# Tuning a minibinder against the putative HNH nuclease YajD

The starting design is a 67-residue, three-helix minibinder that sits against the putative HNH nuclease YajD from Clostridium beijerinckii, mainly through its first and third helices. The structures and binding effects described here may be plausible, but all are computed and none is measured.

Target sequence, possibly one domain of the protein: MKDTVLLLCRKWVVSIIAIYRKCSICGKKVEQYKKCECEITTRRDSYKEYKKHRQDKDRQRLYSSKTWIRLRDVMYRKFMALCIVCLLKDNKIVNATTVHHVIPTEDDDSRWLDESNLCCVCSRCHQLIHNQYESKNKKEIQNILFGLIKKFEKEYG

Starting binder: NKEEIKESEEKLEEFFEALSKYMNKKETKKMAKIIKFAKKESKKNGTVMGPEDLFKVIKEIRKVLKV

Structure prediction before any mutation:
């Protein structure tokens, strides 16, 4: 019994089955011609991450420059490698671990080599300062830091 | 009191080591003499260097750093 017509009818029924793919991000099955919501969101988030990465790269170039490194060493020498916050507020001798921009480069890049905008701080004070920069107290802390720079110059300059 | 004196001396040595990175050989020798004298005075008197004493040491070192 070979009925070619019956075999052809069964082929046509099989060809109606939809084709799926897996989303490479969330693993859900989606129809092959559609985009998953994750793929749309990821494209938008990738653009935001690209812009942030580029800003980080520009900042890295500035801070690795010979001009910055020379100025940083001048500032360490100026402040005797001491945290000026610990020295002038707490009367403690604590070694500085960083040269801090009072006005961050992100806020005003024209001041990134301005000596009056630079001070030496230890890791603890640097973290505390950055926490305050993310609060409503940013301007107040910046004014305190500028005052400490002037106080240091008056007492040790 | 001996522990406090030892702690004060360790802070001075940490300060000296950190600052010497930014000093020339002549300045480093002068700073070393100032710190050595301060440590001898602290041990001789059996007293912890107070904030006033430490600031006097820092001011003497500051004079070395000025051209």
């Amino acid at each position: 019994m070979k009925d070619t017509v019956l075999l052809l009818c069964r082929k046509w029924v099989v060809s109606i089955i939809a084709i799926y793919r897996k989303c490479s991000i969330c693993g859900k099955k989606v129809e092959q011609y559609k985009k998953c919501e994750c793929e749309i969101t990821t494209r938008r988030d990738s653009y935001k991450e690209y812009k942030k990465h580029r800003q980080d790269k520009d900042r890295q170039r500035l801070y690795s420059s010979k001009t910055w490194i020379r100025l940083r060493d001048v500032m360490y020498r100026k402040f005797m490698a001491l945290c000026i916050v610990c020295l002038l507020k707490d009367n403690k001798i604590v070694n500085a671990t960083t040269v801090h921009h009072v006005i961050p480069t992100e806020d005003d890049d024209s001041r990134w080599l301005d000596e009056s905008n630079l001070c030496c701080v230890c890791s603890r004070c640097h973290q505390l300062i950055h926490n305050q920069y993310e609060s409503k107290n940013k301007k107040e802390i910046q004014n305190i830091l500028f005052g400490l720079i002037k106080k240091f110059e008056k007492e040790y300059g | 009191n001996k522990e406090e004196i030892k702690e004060s001396e360790e802070k001075l040595e940490e300060f000296f080591e950190a600052l010497s990175k930014y000093m020339n050989k002549k300045e480093t020798k002068k700073m070393a003499k100032i710190i050595k004298f301060a440590k001898k005075e602290s041990k001789k008197n059996g007293t912890v260097m107070g904030p006033e004493d430490l600031f006097k040491v820092i001011k003497e070192i500051r004079k070395v750093l000025k051209v």

Binder Phe15, Leu19, Ile58, Arg62 and Leu65 gather around Met80, in a target loop. To one side, binder Tyr22 lies against target Asp73, Tyr76 and Arg77, and binder Glu27 forms a salt bridge with that arginine. Helix 3 stretches from target Leu87, Asn91 and Ile93 to the target's last residues, Tyr156 and Gly157.

All mutations are in the binder. Each variant is made from, and compared with, the current lead, which at first is the starting design.

## 1. Met23Glu

Met23Glu, in the loop after helix 1, makes predicted binding far weaker. The methionine only grazes target Arg77, and with glutamate the binder has no reliable placement on the target. An acid near an arginine looks attractive on paper, but methionine may have a structural job that its slight contact does not reveal.

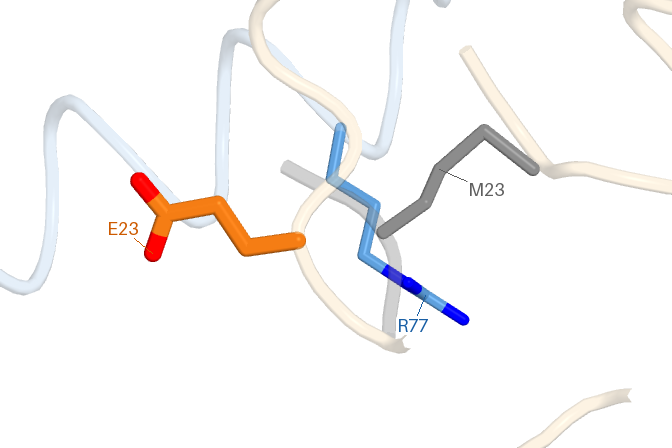
Met23Glu near target Arg77, overlaid on the earlier design's pose, with the old side chain gray, the new one orange and target residues blue. These views use one predicted model apiece and draw its polar contacts as dashes; the text goes by what most predictions agree on, which may be fewer bonds.

## 2. Lys59Glu

Computed binding goes down with Lys59Glu in helix 3. Lysine rests against target Tyr156, whereas glutamate merely brushes that ring and target Glu155. Lysine's long hydrocarbon stem suits an aromatic neighbor, while the replacement is shorter and probably suffers from bringing one negative charge near another.

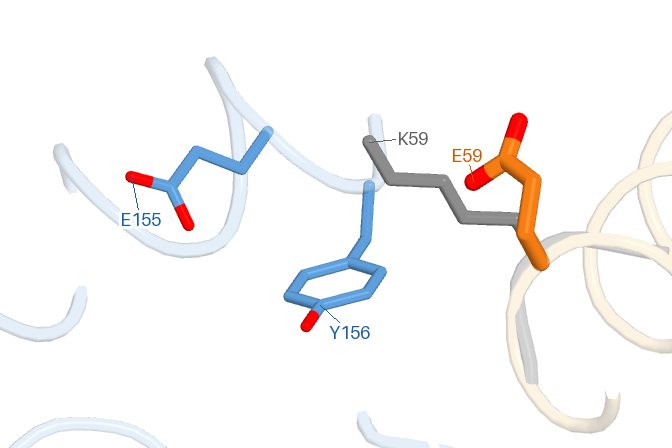
Lys59Glu with target Glu155 and Tyr156.

## 3. Leu54Phe

Leu54Phe, early in helix 3, leaves predicted binding about the same. Both side chains lean on target Ile93, so the larger ring seems to supply much the same hydrophobic contact. Leucine stays.

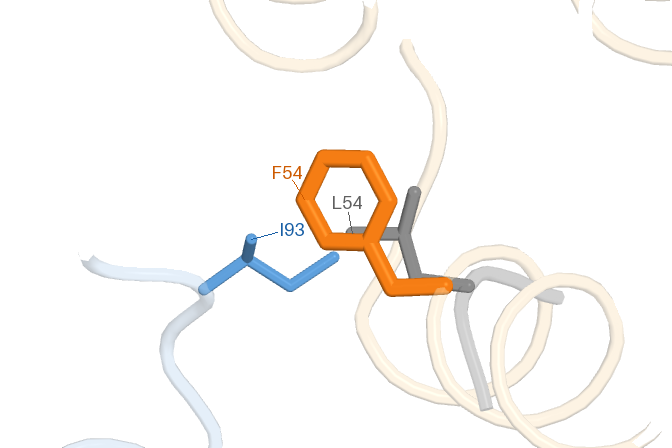
Leu54Phe beside target Ile93.

## 4. Met23Gln

With Met23Gln, computed binding drops sharply. The loop methionine's light touch on target Arg77 again gives way to a complex that cannot be modelled with confidence. Glutamine is neutral, so charge alone cannot account for both results here. Methionine's nonpolar character or shape may matter, perhaps within the binder's own fold.

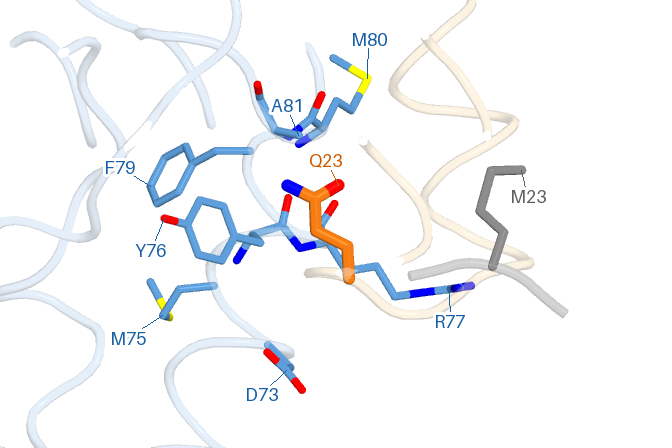
Met23Gln overlaid on the earlier design's pose, near target Tyr76, Arg77 and Met80.

## 5. Phe55Gln

Predicted binding is stronger with Phe55Gln in helix 3. Phenylalanine lies against target Leu87 and Asn91, while glutamine meets target Tyr156 instead. Binder Pro51 picks up contact with target Asn91, although binder Ile58 loses target Ile93 and binder Lys66 loses its packing against target Gly157.

A slimmer, polar side chain may let the helix settle more comfortably beside the target's C-terminal end. This variant becomes the current lead.

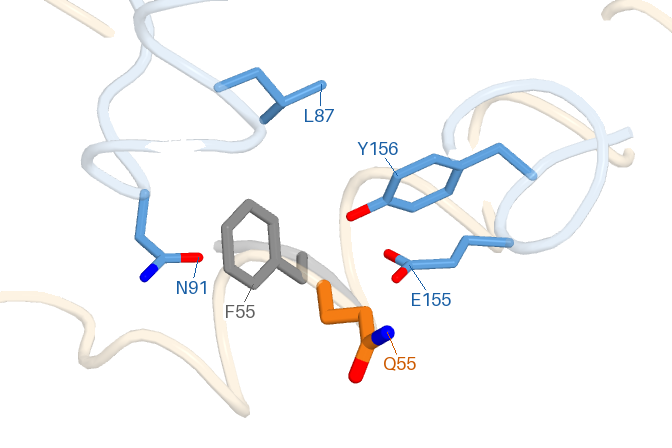
Phe55Gln among target Leu87, Asn91, Glu155 and Tyr156.

## 6. Glu14Val, Met23Trp, Glu27Asp and Arg62Met

Together, Glu14Val, Met23Trp, Glu27Asp and Arg62Met leave predicted binding much weaker, with no dependable pose. In the lead, Glu14 in helix 1 hydrogen-bonds through its backbone to target Asn95, and Glu27 in helix 2 pairs with target Arg77. Arg62 in helix 3 bonds to the backbone of target Lys78 and Tyr156 while lying against target Met80, Phe152 and Tyr156.

Replacing Met23 is a reasonable suspect given the earlier results, but the four effects cannot be separated.

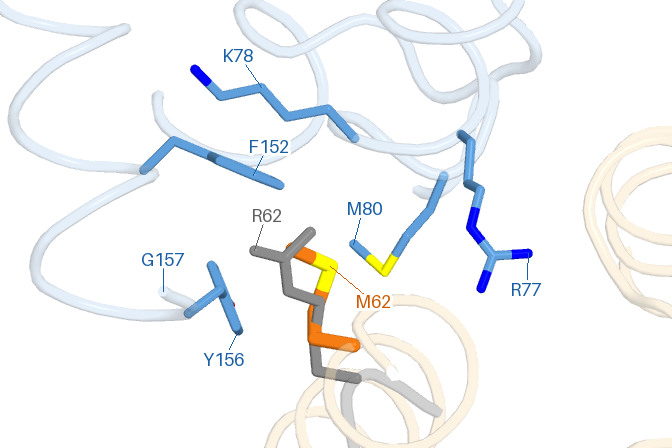
Arg62Met overlaid on the earlier design's pose, near target Lys78, Met80, Phe152 and Tyr156.

## 7. Lys11Arg, Leu12Phe, Glu27Gln and Leu54His

The combination of Lys11Arg, Leu12Phe, Glu27Gln and Leu54His lowers computed binding. In helix 1, Arg11 and Phe12 both settle against target Ile93, which their predecessors only skim. His54 gives up that isoleucine and hydrogen-bonds to target Asn91. Binder Gln55 gains a bond to target Glu155, and binder Ile61 reaches target Met80.

Meanwhile, neutral Gln27 loses the salt bridge to target Arg77, and binder Tyr22 slips off target Asp73. These losses may outweigh the gains, though no single mutation can be blamed.

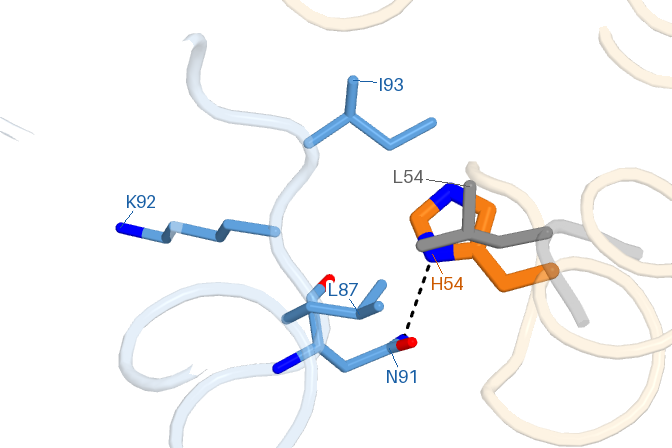
Leu54His with target Leu87, Asn91, Lys92 and Ile93.

## 8. Ala18Met

Computed binding hardly moves with Ala18Met in helix 1. Alanine just reaches target Ala81 and Asn95, while methionine fits against both and adds target Tyr76. There appears to be room here, but filling it earns nothing obvious, perhaps because a flexible side chain pays a price for being held still. The lead keeps alanine.

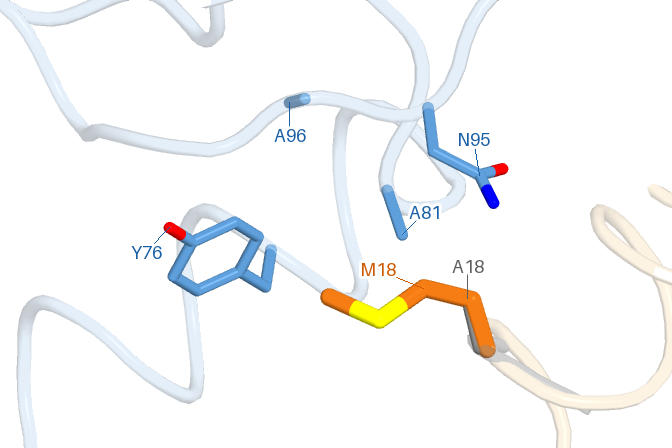
Ala18Met near target Tyr76, Ala81 and Asn95.

## 9. Leu19Glu

Leu19Glu in helix 1 makes predicted binding far weaker. Leucine sits against target Met80, and the glutamate variant has no trustworthy docking position. The likely reason is that a carboxylate is costly to bury in the hydrophobic cluster around that methionine.

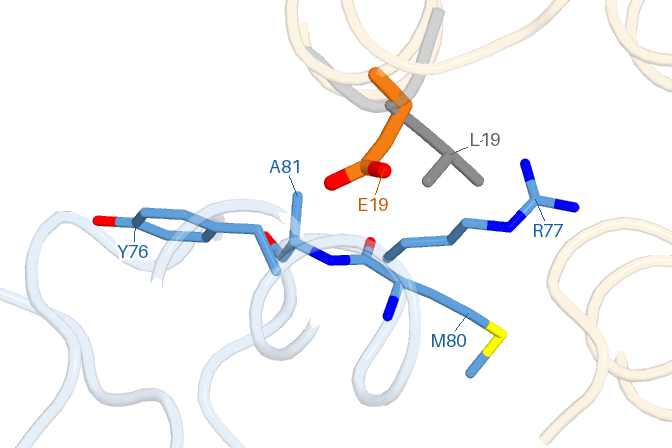
Leu19Glu overlaid on the earlier design's pose, near target Tyr76, Arg77, Met80 and Ala81.

## 10. Glu14Lys, Glu27Phe, Lys59Arg and Ile61Val

Computed binding falls steeply when Glu14Lys, Glu27Phe, Lys59Arg and Ile61Val are combined, and the pose becomes uncertain. The original residues meet target Asn95, Arg77, Tyr156 and, faintly, Met80, respectively. The two helix 3 mutations are conservative, whereas position 14 reverses charge and Phe27 cannot form a salt bridge. Losing that bridge is a plausible contributor, but it is not tested alone.

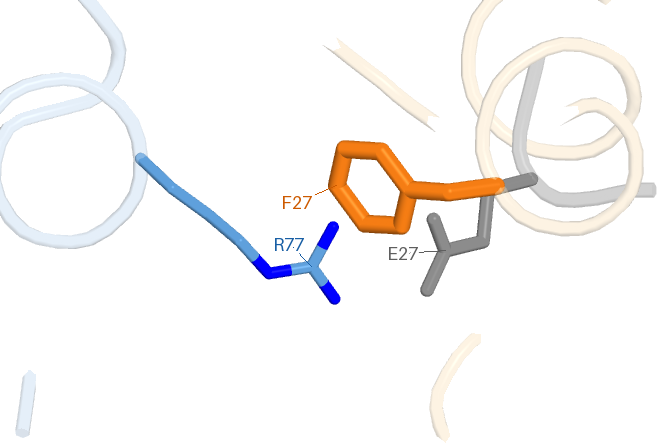
Glu27Phe overlaid on the earlier design's pose, beside target Arg77.

## 11. Leu65Trp

Predicted binding is weaker with Leu65Trp, near the end of helix 3. Leucine nestles against target Arg77 and hydrogen-bonds to it through its backbone. Tryptophan keeps the packing and reaches target Met80, as does binder Ile61, but the hydrogen bond disappears and binder Gln55 leaves target Tyr156. The bulky ring probably nudges the helix out of its preferred position.

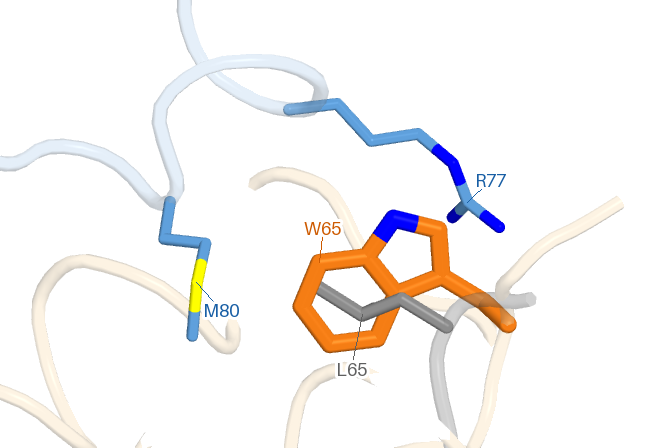
Leu65Trp against target Arg77 and Met80.

## 12. Pro51Phe

Pro51Phe, at the start of helix 3, raises computed binding. Proline touches only target Asn91, while phenylalanine spreads across target Leu87, Asn91 and Ile93. Binder Gln55 now hydrogen-bonds to target Tyr156, Ile58 regains target Ile93 and Ile61 meets target Met80, although binder Phe15 loses target Ile93.

The ring seems to cover the largely hydrophobic patch that Phe55 once touched, from one helical turn away. This variant, which retains Gln55, is the new lead.

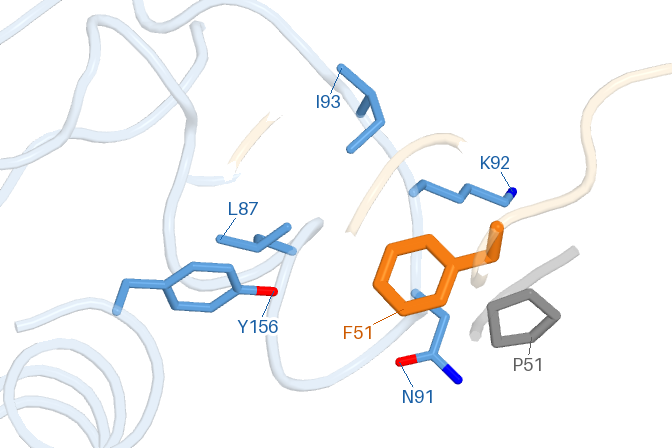
Pro51Phe with target Leu87, Asn91 and Ile93.

## 13. Ile61Tyr

Ile61Tyr in helix 3 sends computed binding down a long way. Both residues contact target Met80, and the only loss is binder Leu65's contact with that methionine. The contacts do not explain so large a drop, though crowding by the bigger ring is one possibility.

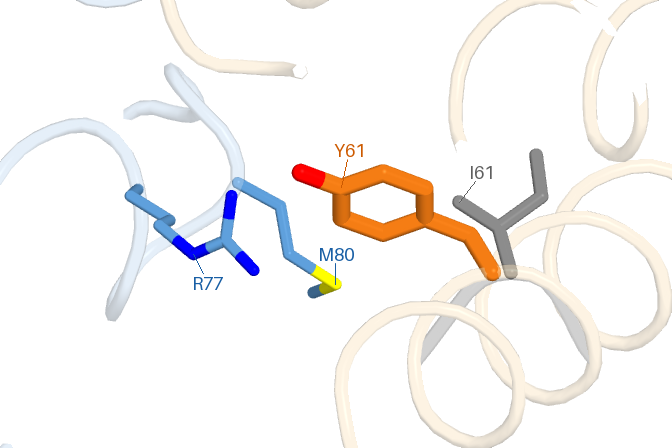
Ile61Tyr near target Arg77 and Met80.

## 14. Leu54Tyr

Predicted binding is essentially unchanged by Leu54Tyr. Tyrosine takes over leucine's contact with target Ile93, while binder Ile58, a turn further along helix 3, loses its own. As with phenylalanine, an aromatic ring seems to be accepted here without adding anything by itself. The lead stays as it is.

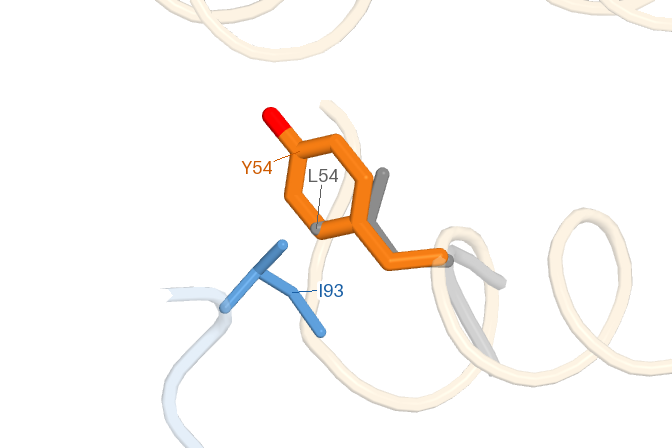
Leu54Tyr beside target Ile93.

## 15. Phe15Val, Leu19Asn, Pro51's replacement Phe51Leu and Arg62Glu

With Phe15Val, Leu19Asn, Phe51Leu and Arg62Glu together, predicted binding is far weaker and no convincing complex emerges. In the lead, Phe15, Leu19 and Arg62 all touch target Met80, Phe15 also meets target Leu82, and Phe51 covers the patch around target Leu87.

The set shrinks two hydrophobic side chains, makes a third polar and puts an acid where arginine donates hydrogen bonds to the target backbone. Any of these could contribute.

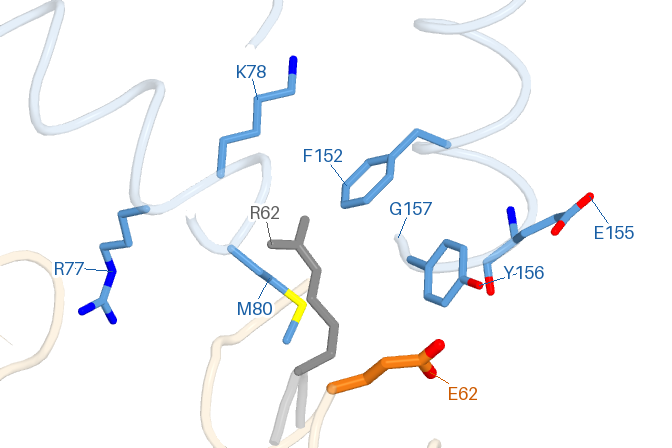
Arg62Glu overlaid on the earlier design's pose, near target Lys78, Met80, Glu155 and Tyr156.

## 16. Met49Leu, Leu54Phe, Ile58Leu and Arg62Met

Computed binding goes up with the set Met49Leu, Leu54Phe, Ile58Leu and Arg62Met. Position 49, in the loop before helix 3, makes no lasting target contact either way, and Phe54 keeps target Ile93. Leu58 lets go of that isoleucine but holds target Met80, Leu82 and Tyr156. Met62 gives up arginine's hydrogen bonds to the target backbone and still lies against target Met80 and Tyr156. Binder Ile61 and Leu65 both lose target Met80.

A nonpolar residue at 62 may suit these neighbors by avoiding a partly buried charge, but no mutation can take sole credit. Leu54Phe was neutral alone on the starting design, and Arg62Met also appeared in variant 6, so context matters. All four carry forward into the new lead.

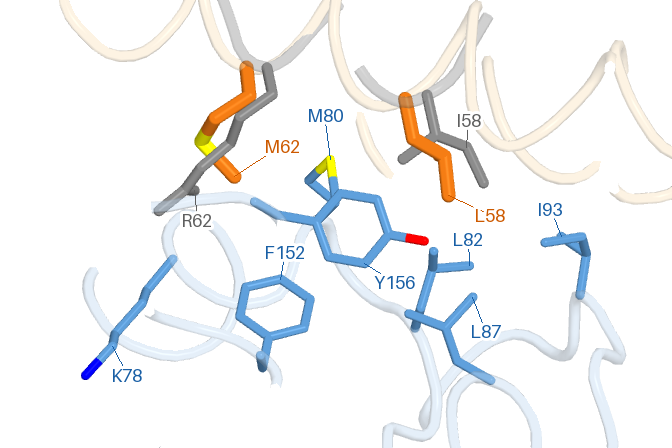
Ile58Leu and Arg62Met with target Met80, Leu82, Ile93 and Tyr156.

## 17. Glu14Asp, Ser20Ala, Lys40Arg and Asn45Arg

Glu14Asp, Ser20Ala, Lys40Arg and Asn45Arg together make little difference to predicted binding. Either acid at 14 only grazes target Asn95. Position 20 in helix 1 and positions 40 and 45 in helix 2 stay clear of the target, which probably explains the flat result. None is kept.

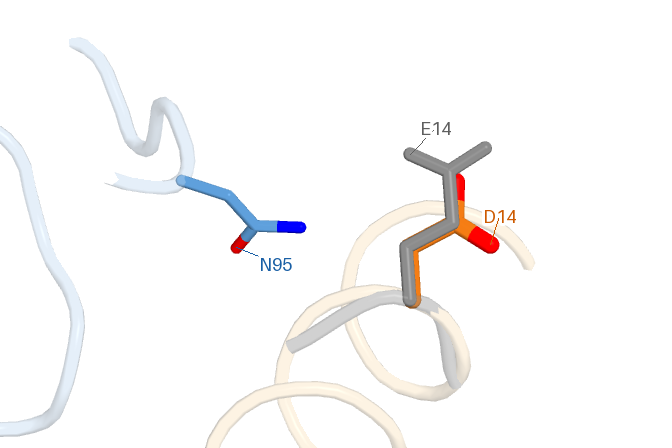
Glu14Asp near target Asn95.

## The final design and what this target wants

The best design is variant 16, carrying Met49Leu, Pro51Phe, Leu54Phe, Phe55Gln, Ile58Leu and Arg62Met. Its predicted binding is far stronger than the starting design's, and its interface is modelled with confidence.

Final binder: NKEEIKESEEKLEEFFEALSKYMNKKETKKMAKIIKFAKKESKKNGTVLGFEDFQKVLKEIMKVLKV

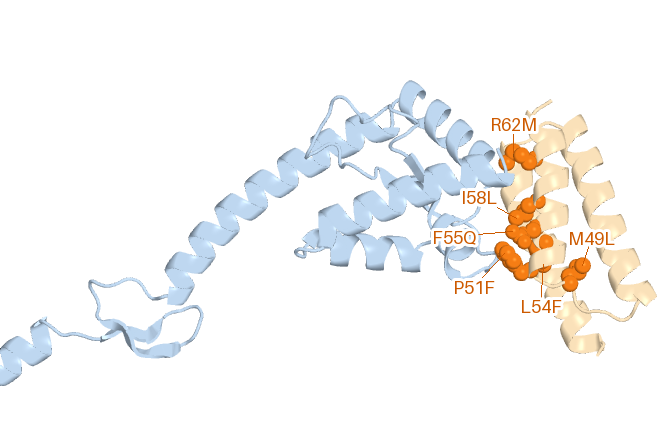
The final complex, with the target pale blue, the binder pale orange and side chains that differ from the start as orange spheres.

The predictions favor a hydrophobic center around target Met80, Leu82 and Tyr156, supplied by binder Phe15, Leu19, Leu58 and Met62, with the last two supported only as part of a set. The clearest single gains come from an aromatic ring at binder position 51, covering target Leu87, Asn91 and Ile93, and from glutamine at 55, which ends up hydrogen-bonding to target Glu155 and Tyr156. Binder position 54 accepts leucine, phenylalanine or tyrosine against target Ile93.

Around target Arg77, the predictions favor keeping binder Tyr22, Leu65 and the Glu27 salt bridge, although Tyr22 is never varied and Glu27 changes only in combinations. Binder Met23 is worth preserving despite its slight contact, as is Lys59 beside target Tyr156. The changes they disfavor are acids at binder positions 19 and 59, polar replacements at 23, and large aromatic rings at 61 and 65.